# Design review: a minibinder for a DUF2116 Zn-ribbon protein

The target was a DUF2116 family Zn-ribbon domain-containing protein from Bacteroidota.

Target sequence: METDALQPKRYCLYVGCGKALDPKMRKDAKFCNEQCKAAHHNPRRADTHPDIKKINKILLKNFLILGKALGNKEYVKKKREQIIKQGFNLDYYTHTHKDFIFCYRYGYHFKDEGYISIFIGFDSAVYKSMDS

Starting binder sequence: SENEREILEFARDVRRAIAAGDRRAIYELLREGQFSVMADDERTIYAYFALVRAFAASTPENTRELRRAAREFGRVARRVFRERRARQ

All structures here were computed, so every effect on binding is a prediction rather than a measurement.

## 1. L to M at position 30

Introducing L to M at position 30 improved predicted binding over the starting design. On the binder's second helix, both leucine and methionine rested against target F122. Elsewhere, binder E32 gained a salt bridge to target K98. The more flexible methionine may have fitted the aromatic ring better, though the new charge pair could also have contributed. This variant became the working design.

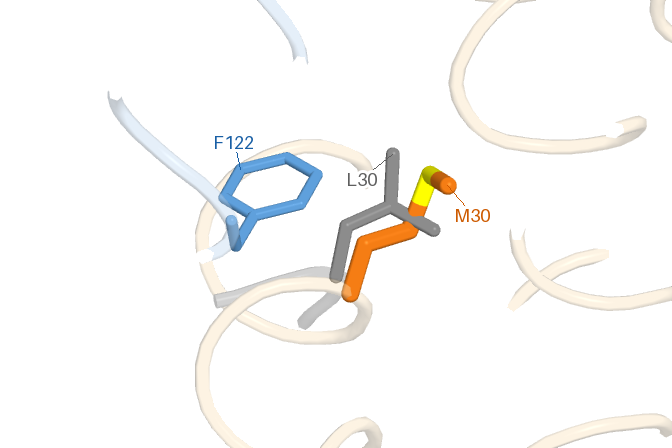
L to M at position 30 beside target F122, with the old side chain gray, the new one orange and the target blue. Throughout, dashed lines are the polar contacts of just the one model drawn; only those that persist from model to model count as bonds in the text.

## 2. I to K at position 45

The predicted outcome for I to K at position 45, compared with the working design, was a loss. Lysine, on the third helix, still touched target Y75 as isoleucine had. However, binder Y46 lost its contact with that tyrosine, and binder F49 came away from target I120 and A125. A charged side chain may have unsettled this largely hydrophobic cluster. I45 stayed.

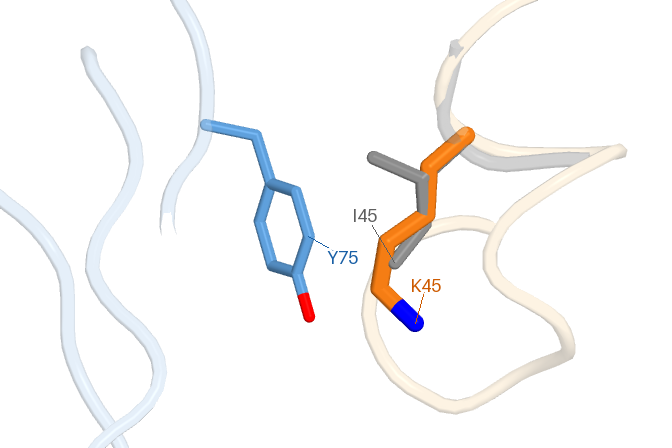
I to K at position 45, shown with target Y75.

## 3. E to R at position 9 and Q to F at position 34

Together, E to R at position 9 and Q to F at position 34 were predicted to leave the binder holding the target more tightly. Position 9, on the first helix, had no persistent target contact with either residue. On the second helix, Q34 had touched target F122 and hydrogen-bonded to its backbone. Phenylalanine gave up that bond and spread across target F119, G121 and F122.

Binder Y48 also reached target F122, while the links from binder E32, M38 and F49 to target K98, H109 and I120, respectively, disappeared. Broader aromatic packing was the likeliest reason for the gain, although neither edit was tested alone. Both were carried forward.

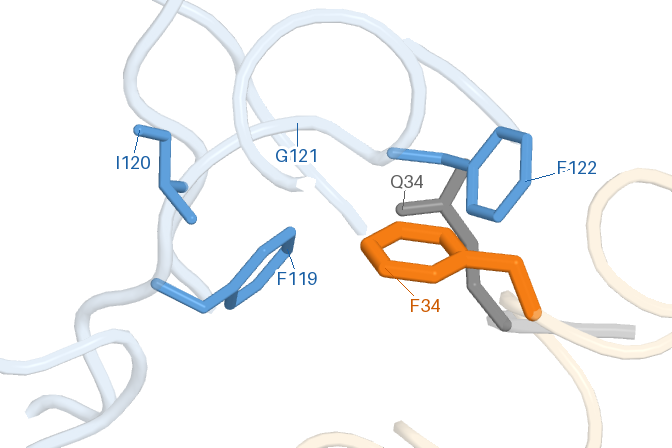
Q to F at position 34, shown with target F119, I120, G121 and F122.

## 4. F to M at position 34, V to Y at position 52 and R to K at position 53

Introducing F to M at position 34, V to Y at position 52 and R to K at position 53 brought a steep decline in predicted binding. M34 kept only the contact with target F122. On the third helix, Y52 met target F122 instead of A125 and V126, while K53 preserved the salt bridge to target E74. Binder F49 also lost target A125. The smaller footprint at 34 and a bulky ring at 52 were both plausible causes, but could not be separated. No edit was kept.

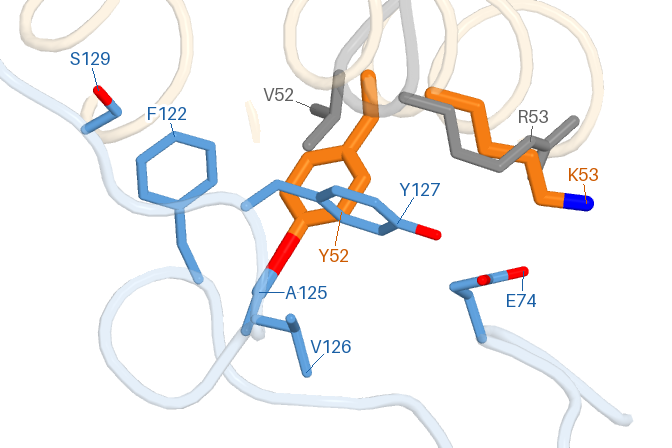
V to Y at position 52 and R to K at position 53, with target residues including E74, F122, A125 and V126.

## 5. V to I at position 52

Against the working design, the computed result for V to I at position 52 was a wash. Isoleucine retained valine's contacts with target A125 and V126 and extended to F122, while binder Y48 lost its own contact with that ring. The two changes may have offset each other. The working design kept V52.

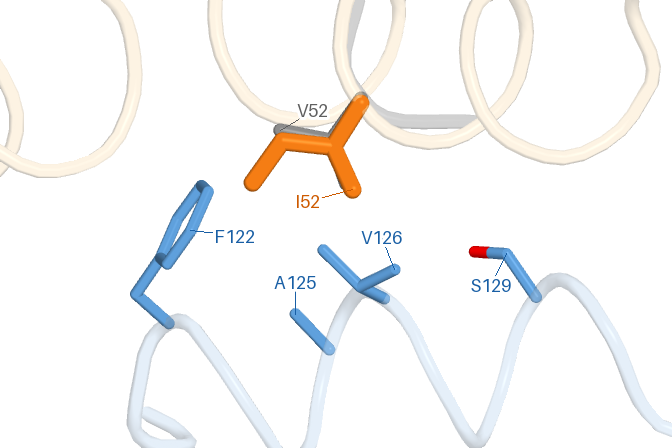
V to I at position 52, shown with target F122, A125, V126 and S129.

## 6. Y to R at position 27

Y to R at position 27 was predicted to leave binding about as tight as before. Both residues, on the second helix, lay against target F122 and V126, and tyrosine's hydrogen bond to target D123 became a salt bridge. Binder Y48 again lost target F122. Arginine's long stem and charged tip apparently did much the same job as tyrosine's ring and hydroxyl. The working design was unchanged.

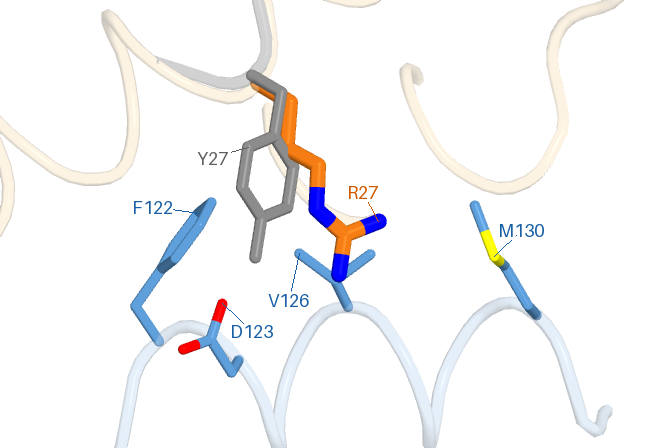
Y to R at position 27, shown with target F122, D123, V126 and M130.

## 7. Y to R at position 27, V to I at position 52 and F to Y at position 55

Combining Y to R at position 27, V to I at position 52 and F to Y at position 55 improved predicted binding. R27 and I52 made the same contacts as they had separately, and binder Y48 again left target F122. On the third helix, F55 had made no lasting contact, whereas Y55 just grazed target V126 and M130.

Since the first two edits had each been neutral, the gain could have come from the tyrosine or from the combination. So faint a contact did not clearly explain it. All three edits entered the working design.

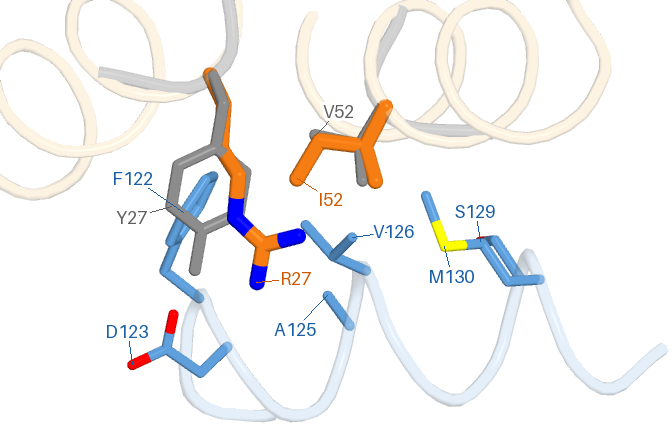
Y to R at position 27 and V to I at position 52, with target residues including F122, D123, A125 and V126.

## 8. F to S at position 35 and E to D at position 42

The predicted outcome for F to S at position 35 with E to D at position 42 was a large loss relative to the working design. F35, on the second helix, had nestled against target H97, F100 and F102, whereas serine touched only target K98 and F100. On the third helix, D42 kept glutamate's contact with target Y75 and salt bridge to K77, and added a hydrogen bond to Y75. Binder A39 lost its backbone hydrogen bond to target K111. Removing a ring from an aromatic patch seemed the likelier cause, though it was not isolated. Neither edit was kept.

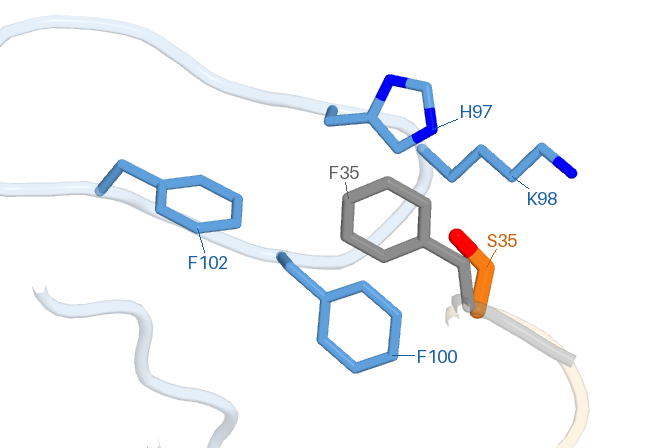
F to S at position 35, shown with target H97, K98, F100 and F102.

## 9. F to I at positions 34 and 35, and Y to A at position 55

F to I at positions 34 and 35, with Y to A at position 55, was expected to leave the binder holding far less tightly. The variant could not be placed reliably on the target, so its contacts were unknown. The phenylalanines had covered the target patches around F119 and F100, which shorter, branched side chains might not span. Trimming Y55 could also have mattered. The edits were discarded.

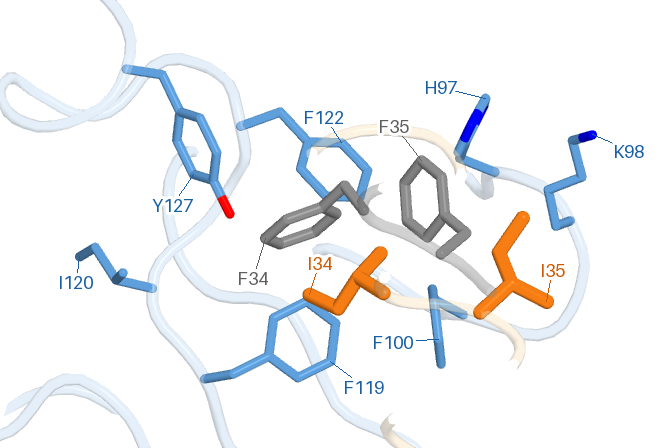
F to I at positions 34 and 35, with target residues including H97, F100, F119 and F122.

## 10. F to S at position 35, I to W at position 45 and Y to I at position 55

Introducing F to S at position 35, I to W at position 45 and Y to I at position 55 produced a sharp decline in computed binding. No dependable bound arrangement emerged. Serine again removed the ring facing target H97, F100 and F102, and tryptophan may have crowded target Y75, but no single edit could be blamed. The working design stood.

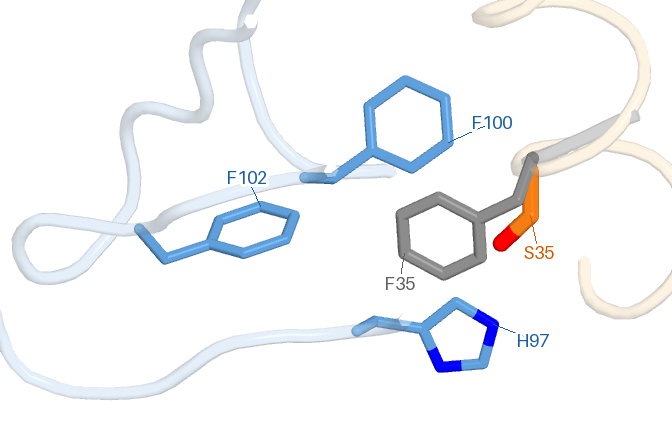
F to S at position 35 near target H97, F100 and F102, with the variant overlaid on the working design's pose.

## 11. R to Q at position 15, F to Q at position 34 and A to R at position 56

Compared with the working design, the modelled result for R to Q at position 15, F to Q at position 34 and A to R at position 56 was a loss. Position 15, on the first helix, had no regular target contact either way. Q34 hydrogen-bonded to the backbone of target I120 and F122 but no longer reached F119. On the third helix, A56 had sat against target S129 and M130, whereas arginine only brushed E74, A125, V126 and S129.

Binder R27 also lost its salt bridge to target D123. The new hydrogen bonds apparently did not make up for the lost contacts, and arginine may have been too large for alanine's place. Nothing was carried forward.

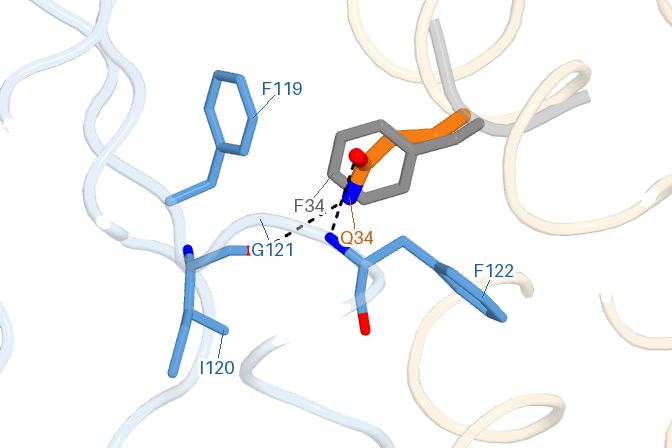
F to Q at position 34, shown with target F119, I120, G121 and F122.

## 12. Y to K at position 55

Y to K at position 55 was predicted to leave binding much weaker. Tyrosine's glancing contact with target V126 and M130 vanished. Binder R27 also lost target F122 and its salt bridge to D123, and binder A39 lost its backbone bond to target K111. The small local contact hardly explained so large an effect. Lysine may instead have disturbed how the binder's helices sat on the target. Y55 stayed.

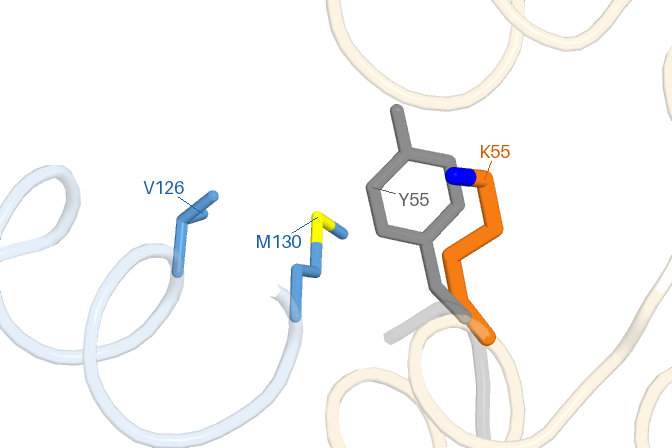
Y to K at position 55, shown with target V126 and M130.

## 13. R to L at position 31

Introducing R to L at position 31 lowered predicted binding. On the second helix, arginine had both leaned on target F122 and formed a salt bridge with D123. Leucine kept only the packing, and binder R27 and A56 lost target V126 and M130, respectively. This suggested that the charge pair added something hydrophobic contact could not replace. R31 was retained.

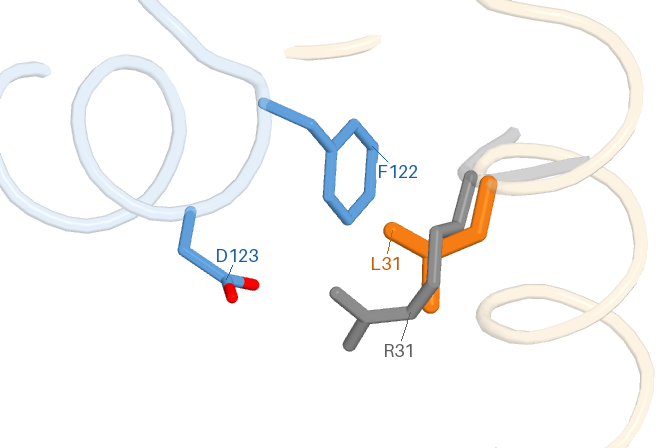
R to L at position 31, shown with target F122 and D123.

## 14. F to I at position 34, A to D at position 39 and F to N at position 49

The computed outcome for F to I at position 34, A to D at position 39 and F to N at position 49 was a heavy loss against the working design. The variant's placement was too uncertain to assign contacts. The edits removed one ring from target F119, G121 and F122, and another from target E74, Y75, I120 and A125. They also added a charge where the binder's backbone had bonded to target K111. Lost aromatic packing was a plausible but unproven cause. All three edits were dropped.

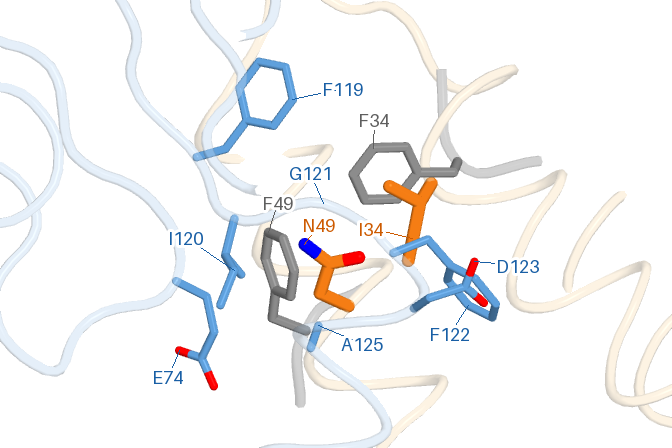
F to I at position 34 and F to N at position 49, overlaid on the working design's pose, with target residues including E74, F119, I120, F122 and A125.

## 15. R to I at position 31

R to I at position 31 was predicted to leave the binder less tightly bound. Like leucine, isoleucine touched target F122 but could not pair with D123. Other contacts shifted both ways: binder M38 gained a backbone hydrogen bond to target H109, for example, while binder R27 lost target V126. The agreement between two hydrophobic replacements strengthened the case that the salt bridge mattered. R31 stayed.

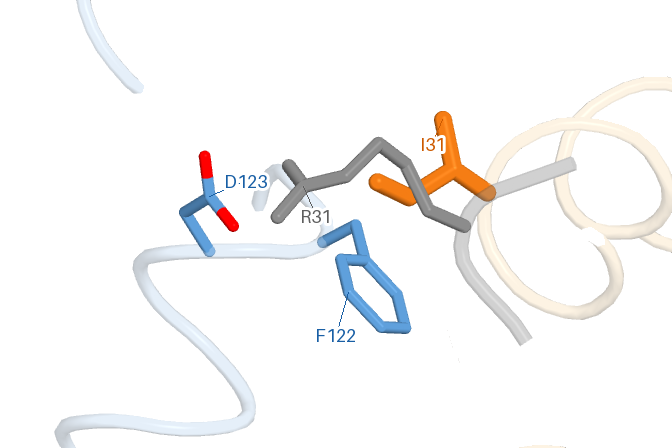
R to I at position 31, shown with target F122 and D123.

## 16. R to L at position 27, Y to L at position 46 and R to Y at position 53

Introducing R to L at position 27, Y to L at position 46 and R to Y at position 53 caused a large decline in predicted binding. The modelled complex was too doubtful to interpret. The arginines had paired with target D123 and E74, and binder Y46 had rested on target Y75. Losing those charges and that ring together may have cost the binder its seating. None of the edits was adopted.

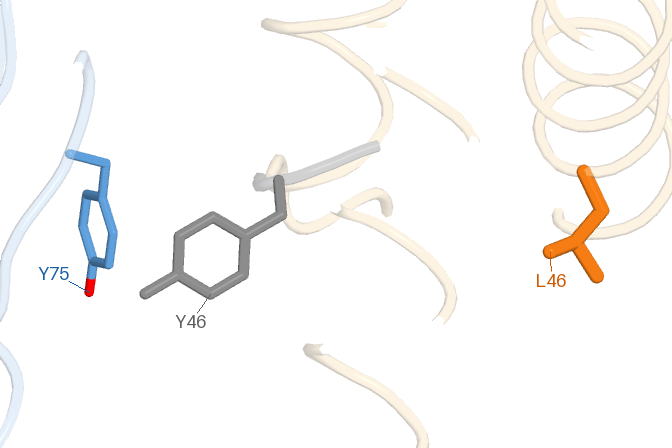
Y to L at position 46 beside target Y75, with the variant overlaid on the working design's pose.

## The best design

Variant 7 was the best overall, with far better predicted binding than the start and a confidently modelled interface. It carried E to R at position 9, Y to R at 27, L to M at 30, Q to F at 34, V to I at 52 and F to Y at 55.

Final binder sequence: SENEREILRFARDVRRAIAAGDRRAIRELMREGFFSVMADDERTIYAYFALIRAYAASTPENTRELRRAAREFGRVARRVFRERRARQ

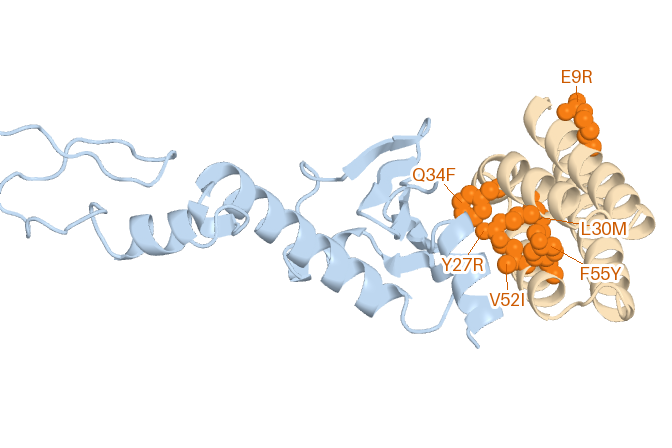
The whole final complex, with the target pale blue, the binder pale orange and side chains that differ from the start as orange spheres.

## What this target wants from a binder

The predictions favored broad hydrophobic and aromatic coverage from the binder's second and third helices. Target F122 was the hub, surrounded by binder R27, M30, R31, F34 and I52. Binder F35 and M38 covered the patch around target F100, while binder I45, Y46 and F49 gathered around target Y75. Methionine was preferred to leucine at 30, and valine and isoleucine served about equally at 52. Phenylalanine appeared best at 34, 35 and 49, although that evidence came entirely from combined edits.

Around this core, the favored design paired charges: binder R27 and R31 with target D123, binder E42 with target K77, and binder R53 with target E74. The support was clearest for arginine at 31, whereas position 27 accepted tyrosine or arginine.

The predictions argued against lysine at binder positions 45 and 55, and against leucine or isoleucine at 31. More tentatively, they disfavored bulky residues at 52 and 56, and trading interface rings for smaller or polar side chains. They also favored keeping tyrosine at 55, despite how lightly it touched the target.